Side-chain replacements in a minibinder against a protein-tyrosine-phosphatase

The starting design is a 67-residue minibinder that lays two helices against a protein-tyrosine-phosphatase from Clupeocephala. All structures and binding changes described here are computed predictions, not measurements.

Target sequence: MLQMCPVTDALLISNARSACNDQLVQQEAVTLCINVSKQQPFPSTRVSTFRVPVYDDPNEDLYKYFDRCADAIHAEAGRGGRTVVYCKNGRSRSATICVAFLMKHQGLTLTEAFQVVKSARSVVEPNPGFWAQLERYEQELQVRRSASSSSNISPT

Starting binder sequence: ESPELRRVAAWFKRPLAIFRQLAEKSESDEKRERIQRAHDSFAREKERRLARERERLAREAGGAPSQ

Computed backbone of the complex, before any changes:
């Protein structure tokens, strides 16, 4: 049986075959699909979609999508929706985006966020380039939080 | 108890345990409370999914007539 692996109550991770099964999309009440691939399809079900067009390659740039993807997952959860994040195999690209979300919106360290995603889907393994990008994101988020500890952060 | 129910419960077991451990080790009350809320919401999702699976299994076994 195909499956979507729960990471939180509003976030699922899967491979593309599972994410493109319309009955599973409906059963899991998915409202947003984040497709982290160049060529994998979207499901036929009417849901919100967003493509992050990258290969599973250490030289691809996922970092520039971390904020947008993390914020989209968070916003969707806030209006009662549920997001599936997928790539072809559900191992590297999609896992990287899920880790970034947990780091930004659950305040987890990289190691903690990876533990959560790995516990939800045991095959996950961000490639070394994506891991390095997550390390930089961790540092960036720490800087942002230090800057905001005494006042509101200005969006400039 | 049904192997299908055990499989569904196992899906949530490790992630929920990790959320619990992270809340216990949190460096601040704000982080602990945020993680606890995420854990509790996820635990409710686990119960909803188990309830759906119990209903499916009951229908397949010729369970009680519906109204």
């Amino acid at each position: 049986m195909l499956q979507m692996c729960p990471v939180t109550d509003a976030l699922l991770i899967s491979n593309a075959r599972s994410a493109c099964n319309d009955q599973l999309v409906q059963q899991e009440a998915v409202t947003l699909c984040i497709n982290v691939s160049k060529q994998q399809p979207f499901p036929s079900t009417r849901v919100s979609t967003f493509r992050v067009p990258v290969y599973d390659d250490p030289n691809e740039d996922l970092y520039k999508y971390f904020d947008r993807c993390a914020d989209a997952i968070h916003a969707e959860a806030g209006r009662g929706g549920r997001t599936v994040v997928y790539c072809k195999n559900g191992r590297s690209r999609s896992a990287t985006i899920c880790v970034a979300f947990l780091m930004k919106h659950q305040g987890l360290t990289l190691t903690e966020a990876f533990q959560v995603v790995k516990s939800a889907r045991s095959v996950v393994e961000p490639n070394p380039g994506f891991w390095a990008q997550l390390e930089r994101y961790e540092q960036e988020l720490q800087v942002r939080r230090s800057a905001s500890s005494s006042s509101n952060i200005s969006p400039t | 108890e049904s192997p299908e129910l055990r499989r569904v419960a196992a899906w949530f077991k490790r992630p929920l345990a990790i959320f619990r451990q992270l809340a216990e080790k949190s460096e601040s009350d704000e982080k602990r409370e945020r993680i606890q809320r995420a854990h509790d919401s996820f635990a409710r999702e686990k119960e909803r999914r188990l309830a759906r699976e119990r209903e499916r299994l009951a229908r397949e076994a010729g369970g009680a007539p519906s109204q």

On binder helix 1, Trp11 and Phe12 meet target Pro6, while Arg14, Pro15, Ile18, Phe19 and Leu22 line the target's helical surface from Glu112 to Ala120. On helix 2, Phe42 covers the target strand from Pro6 to Thr8, and Ile35 touches target Leu108. Binder Arg34 and Ser41 add hydrogen bonds, and binder Lys31, Glu45 and Arg49 form salt bridges with target Glu112, Arg82 and Glu28, respectively. Each candidate is made from, and compared with, the best binder so far, called the template.

1. Carrying F19D+F42A, the binder is predicted to be far weaker than the template. In the template, Phe19 rests on target Val116 and Phe42 on target Pro6, Val7 and Thr8. The candidate cannot be placed reliably on the target. Putting a charge beside valine and stripping a ring from the strand could each be costly, but their effects are not separated.

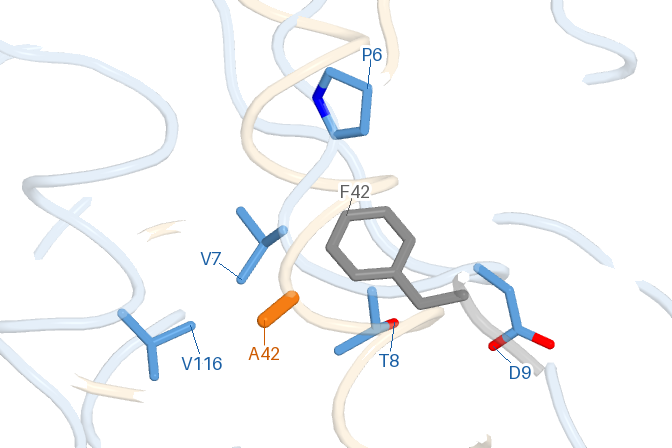
F42A overlaid on the template's pose, with the old side chain gray, the new one orange, and target Pro6, Val7, Thr8, Asp9 and Val116 blue. Dashes in these pictures mark polar contacts in a single prediction; a bond that most other predictions lack is treated as absent in the text.

2. For K31G, predicted affinity is sharply down. Binder Lys31, on helix 2, pairs with target Glu112 in the template, and the candidate has no dependable bound arrangement. Glycine cannot form that salt bridge and also tends to loosen helices, so the loss may reflect charge, backbone stability or both.

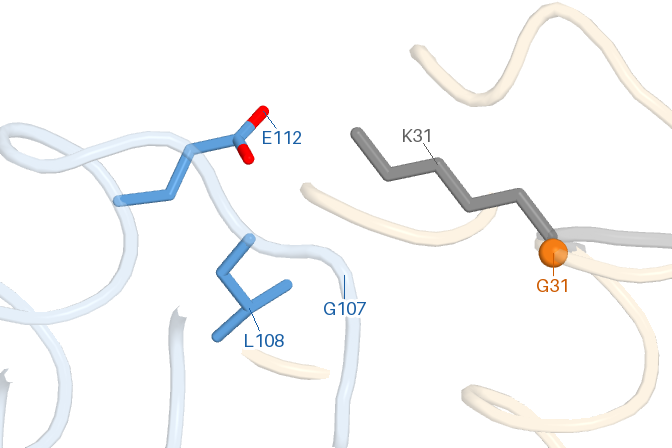
K31G superimposed on the template's pose, near target Gly107, Leu108 and Glu112.

3. The F19V+L22F variant is modelled to bind the target far worse. Binder Phe19 and Leu22 lie a turn apart on helix 1, the first against target Val116 and the second against target Leu108 and Glu112. Shrinking one while enlarging the other may spoil the fit even though both stay hydrophobic, but the candidate's placement is too uncertain to show this.

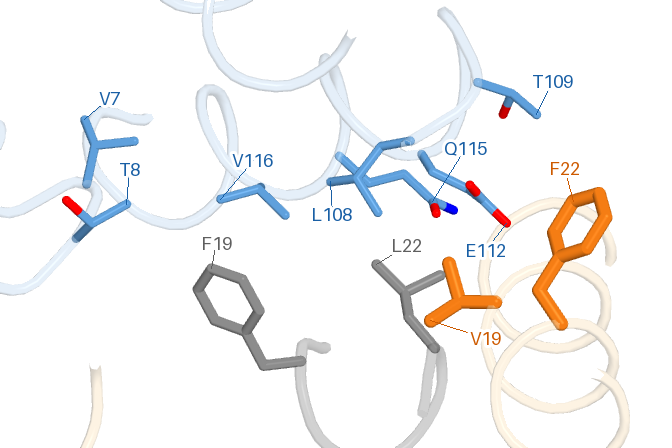
F19V+L22F laid onto the template's pose, with target residues including Leu108, Glu112 and Val116.

4. The computed affinity conferred by W11S+R14N trails that of the template by a wide margin. Binder Trp11 hydrogen-bonds to target Gln3 and lies against it and Pro6, while binder Arg14 touches target Ser119. Shortening both helix 1 side chains leaves no trustworthy complex. The pair is poorly tolerated in this template, which does not establish that either original residue is indispensable.

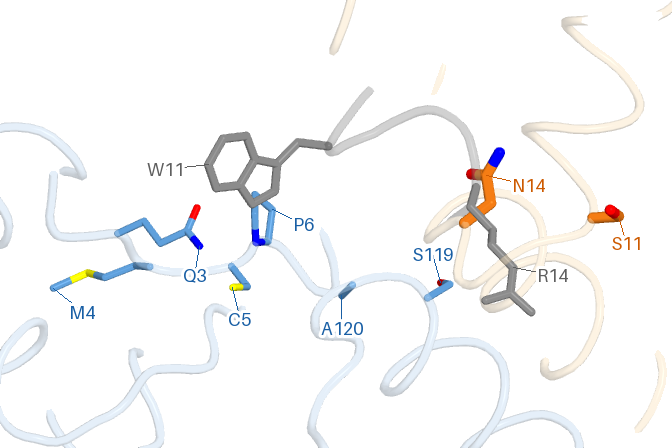
W11S+R14N overlaid on the template's pose, near target Gln3, Pro6, Ser119 and Ala120.

5. R49Y has a large predicted cost for complex formation. Binder Arg49, on helix 2, forms a salt bridge with target Glu28 that a neutral tyrosine cannot reproduce. No clear binding mode emerges for the candidate, so the missing charge pair is a plausible cause inferred from the template alone.

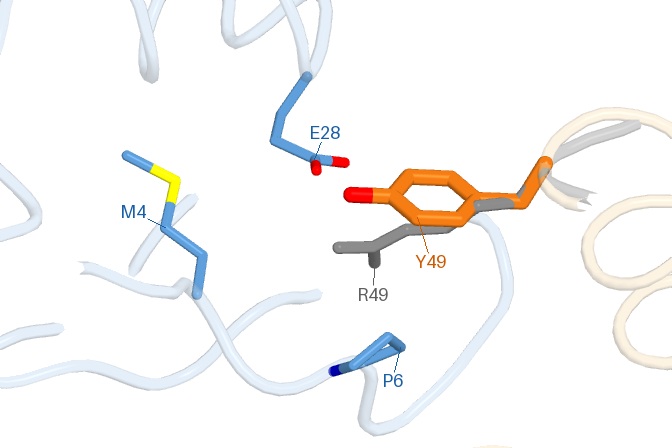
R49Y placed on the template's pose, beside target Met4, Pro6 and Glu28.

6. With W11T+F42N, the binder is expected to be much weaker than the template. Both original rings lean on target Pro6, and binder Phe42 continues along target Val7 and Thr8. With small polar residues in their place, the binder finds no convincing position. Reduced cover of the strand may be responsible, although this candidate, like the first, does not isolate Phe42.

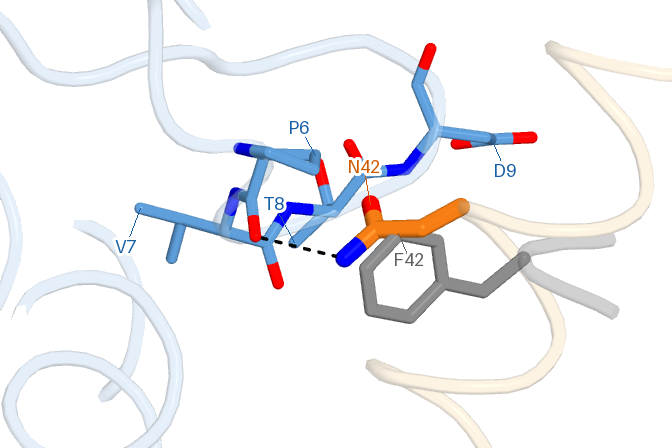
F42N beside target Pro6, Val7, Thr8 and Asp9.

7. For W11S+A38L, predicted affinity is up. Binder Ser11 makes no persistent contact, giving up the tryptophan's hold on target Gln3 and Pro6, and binder Leu22 leaves target Leu108. On helix 2, however, Leu38 packs against target Gln106, which alanine only grazes. Better filling of that space may explain the gain, though neither replacement is tested alone. This candidate becomes the template.

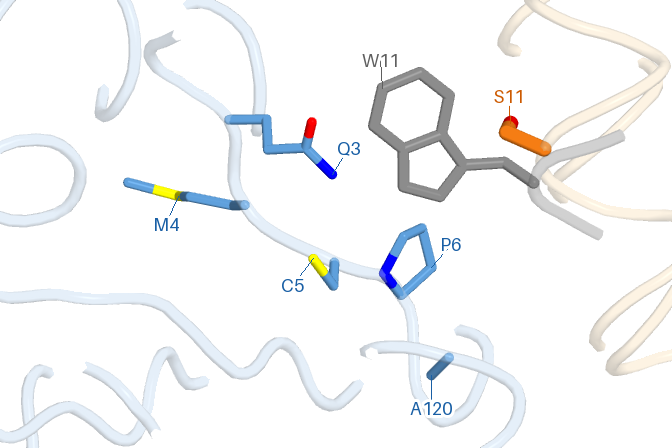
W11S with target Gln3, Met4, Cys5, Pro6 and Ala120.

8. The R34T+E45Q variant is predicted to bind much worse. On binder helix 2, Thr34 still touches target Gln106 but lacks arginine's hydrogen bond to its backbone. Binder Gln45 exchanges contact with target Asp9 and the Arg82 salt bridge for contact with Pro6 and a hydrogen bond to the Thr8 backbone. The bridge from binder Arg49 to target Glu28 also disappears, as does some packing by binder Ile18 and Phe42. New hydrogen bonds, including one from binder Ser41 to the target's Asp9 backbone, apparently do not compensate.

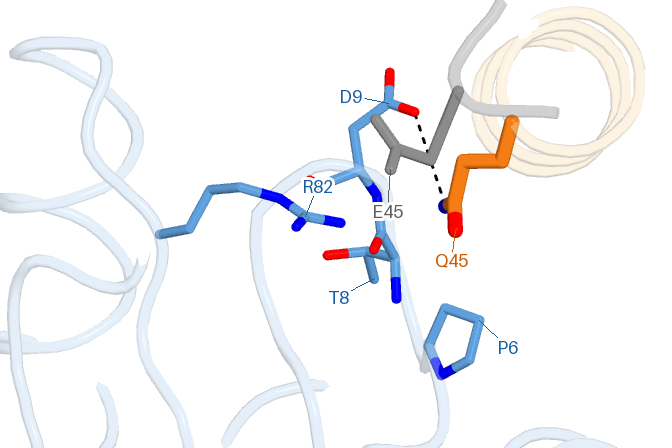
E45Q among target Pro6, Thr8, Asp9 and Arg82.

9. The modelled affinity of L22M+R59G falls below the template's. Binder Met22 keeps leucine's contact with target Glu112 and also reaches Val116, which binder Ile18 no longer touches. Binder Glu45 and Arg49 gain contact with target Pro6, and that arginine now lies near the like charge of target Arg82. Binder position 59 has no lasting contact before or after. Either the rearranged packing or a glycine in helix 2 could account for the decline.

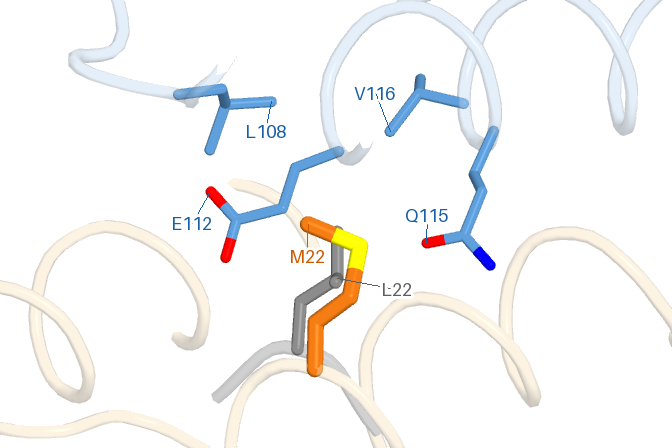
L22M with target Leu108, Glu112, Gln115 and Val116.

10. For I18L+K31T, the predicted consequence is a large loss of binding. In the template, Ile18 sits against target Gln115 and Val116, and Lys31 pairs with target Glu112. The candidate's own contacts cannot be assigned with confidence. Its outcome agrees with candidate 2 in suggesting that the lysine matters, although the altered branching at position 18 may contribute.

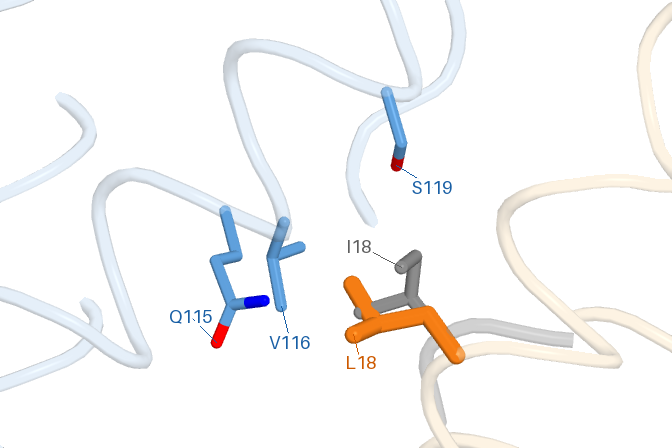
I18L superimposed on the template's pose, facing target Gln115, Val116 and Ser119.

11. Carrying I18N, the binder is predicted to be weaker than the template. Binder Asn18 forms a hydrogen bond to target Ser119 but gives up isoleucine's packing against Gln115 and Val116. Nonpolar contact with this target helix seems to be worth more than the added bond, perhaps because an amide must shed water to make it.

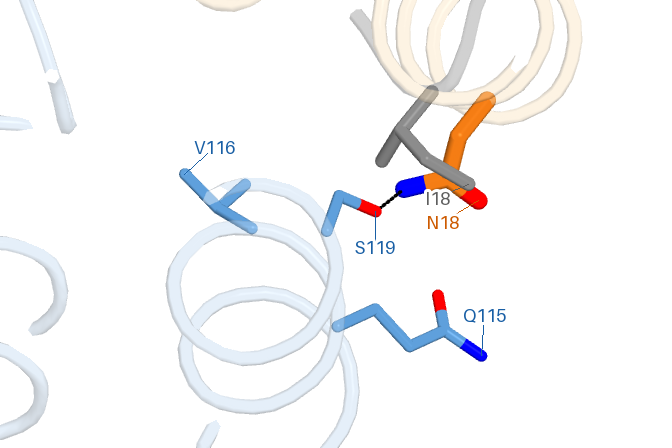
I18N next to target Gln115, Val116 and Ser119.

12. With F19Y, computed affinity rises sharply. Binder Tyr19 preserves the ring's contact with target Val116 and adds a hydrogen bond to the backbone of target Val7. Elsewhere, binder Ile18 reaches target Ser119, and binder Arg56 reaches target Gln27. The gain belongs to this single replacement, plausibly because the hydroxyl supplies a polar anchor without sacrificing packing. The candidate becomes the template.

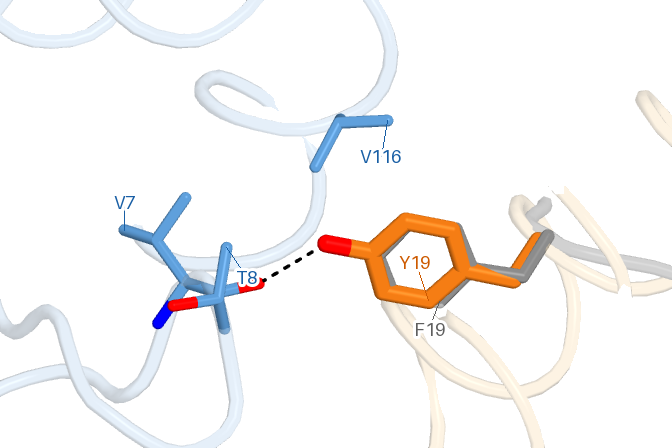
F19Y with target Val7, Thr8 and Val116.

13. The R14E variant is expected to bind about as well as the template. Binder position 14 touches target Ser119 as either arginine or glutamate, which suggests that the sign of its charge matters little here. Binder Arg49 and Arg56 lose packing against target Glu28 and Gln27, respectively, at no evident cost. The template is unchanged.

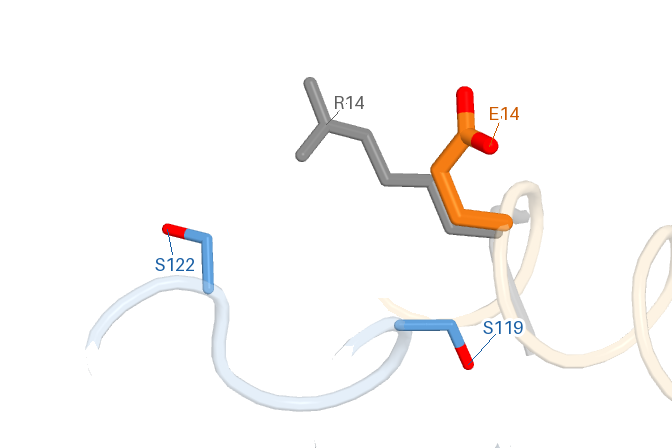
R14E near target Ser119 and Ser122.

14. The predicted affinity conferred by R7W+E45Y roughly equals that of the template. On binder helix 1, Trp7 lies against target Met1 and Gln3, whereas arginine only brushes Met1. Binder Tyr45 loses the salt bridge to target Arg82 but packs against Pro6, Asp9 and Arg82 and hydrogen-bonds to Glu28. Binder Ser41 and Arg49 lose some packing, while binder Arg52 is no longer close to the like-charged target Arg82. Gains and losses may cancel, and neither replacement is kept.

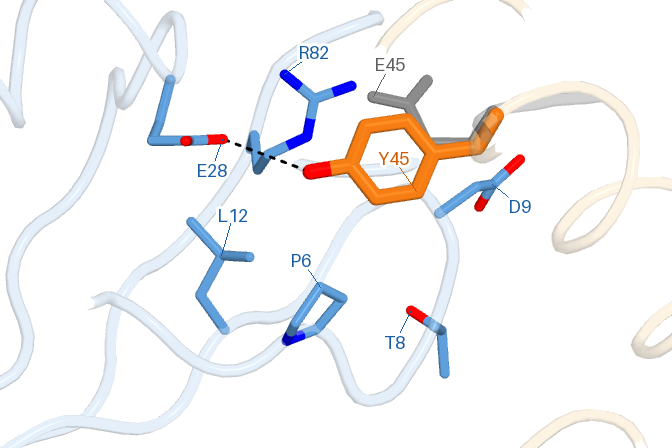
E45Y among target residues including Pro6, Asp9, Glu28 and Arg82.

15. R14N+L38H brings a predicted gain in complex formation. Binder Asn14 and His38 keep their predecessors' partners, target Ser119 and Gln106, and the differences appear nearby. Binder Tyr19 shifts its hydrogen bond from the target's Val7 backbone to Gln106 and also packs against that residue, while binder Arg34 trades packing on Gln106 for a bond to its backbone. A better polar network around this glutamine may underlie the gain, though neither replacement can be credited alone. Both enter the template.

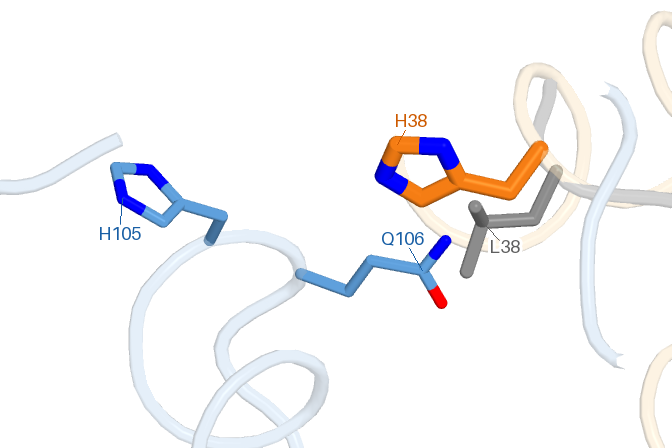
L38H beside target His105 and Gln106.

16. Carrying E45D, the binder is about as strong as the template in the prediction. Binder Asp45 retains the contact with target Asp9 and the salt bridge to Arg82, although it no longer packs against that arginine. The shorter acid appears to reach far enough to serve the same role. The template keeps Glu45.

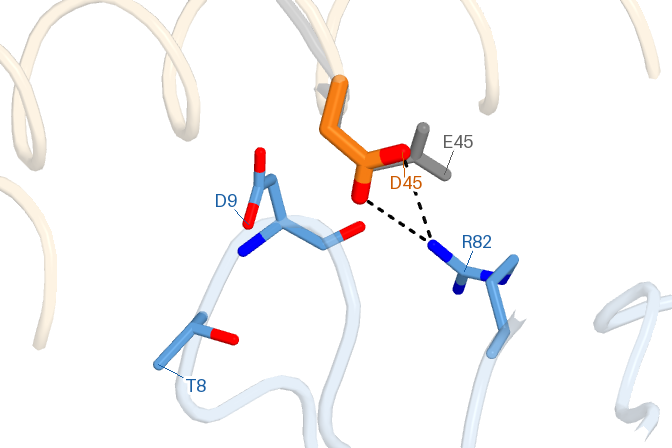
E45D with target Thr8, Asp9 and Arg82.

17. For F12M+R34Y, modelled affinity drops steeply. In the template, Phe12 rests on target Pro6, and Arg34 hydrogen-bonds to the backbone of target Gln106 and Gly107, where a helix gives way to a loop. The candidate has no well-defined placement. Methionine may cover proline less well than a ring, and tyrosine is unlikely to reproduce arginine's bonding, but the two effects remain unresolved.

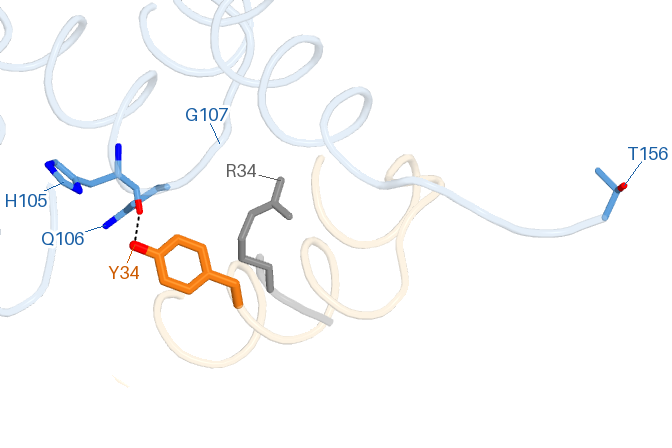
R34Y with target His105, Gln106, Gly107 and Thr156.

18. The R49G+R52V variant is predicted to bind far worse. Neither new residue on binder helix 2 holds a contact with the target. The salt bridge and packing between binder Arg49 and target Glu28 vanish, as does the hydrogen bond from binder Ser41 to target Asp9. Any relief from removing binder Arg52 from beside target Arg82 seems outweighed, and glycine and valine may also weaken the helix.

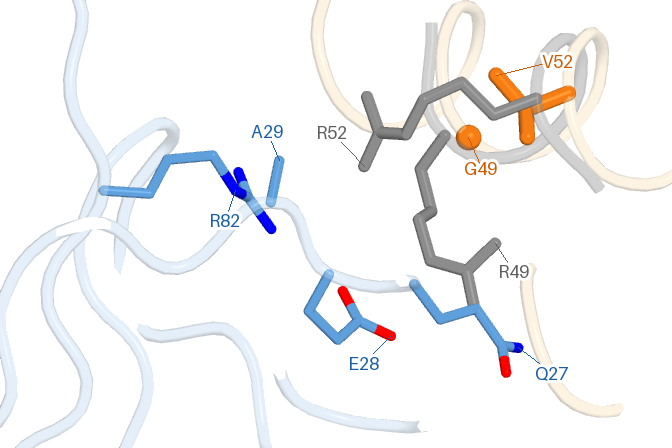
R49G+R52V near target Gln27, Glu28, Ala29 and Arg82.

19. The affinity computed for I18V+F42L lies far below the template's. Binder Ile18 spans target Gln115, Val116 and Ser119, and binder Phe42 covers the target strand from Pro6 to Thr8. Both replacements are hydrophobic but smaller, and the candidate's position on the target is uncertain. Size and shape therefore seem to matter at one or both sites.

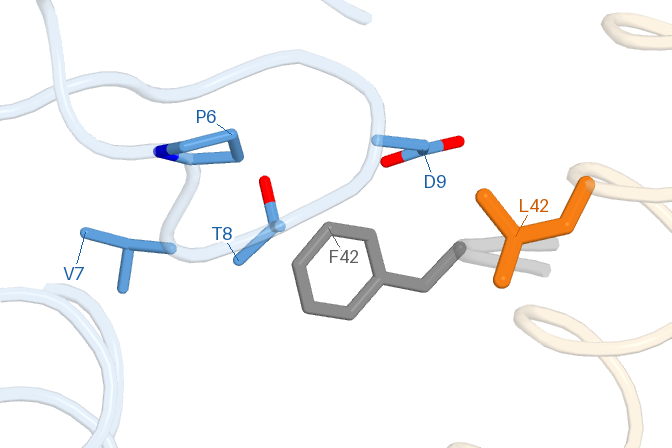
F42L overlaid on the template's pose, against target Pro6, Val7, Thr8 and Asp9.

The best design overall is candidate 15, which carries W11S+R14N+F19Y+A38H relative to the start. It is predicted to bind far better than the starting design, and its interface is modelled with confidence.

Final binder sequence: ESPELRRVAASFKNPLAIYRQLAEKSESDEKRERIQRHHDSFAREKERRLARERERLAREAGGAPSQ

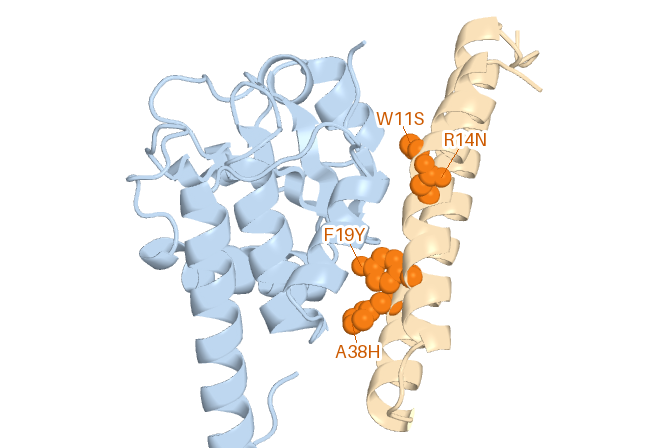
The whole final complex, with the target pale blue, the binder pale orange and the side chains that differ from the start shown as orange spheres.

The predictions favor a binder that covers two target surfaces with well-fitted, largely nonpolar side chains. Binder Phe12 and Phe42 lie on the target strand around Pro6, while binder Pro15, Ile18 and Tyr19 lie on the target helix around Val116. Tyrosine at position 19 is the clearest single preference, combining ring packing with a hydrogen bond. At position 18 isoleucine is preferred to asparagine, whereas the case for the two phenylalanines rests on paired replacements. Around target Gln106, the favored arrangement has binder Tyr19, Arg34 and a residue larger than alanine at position 38, histidine in the best design.

The predictions also favor positive charges at binder positions 31 and 49, opposite target Glu112 and Glu28. Binder position 45, facing target Arg82, accepts either acid, and tyrosine when paired with R7W. Positions 11 and 14 depend on context, since serine and asparagine together are strongly disfavored in the starting design yet both appear in the best one. The changes to avoid, on these predictions, are removing Lys31 or Arg49, shrinking the central hydrophobic side chains, and accepting a new hydrogen bond at the expense of their packing.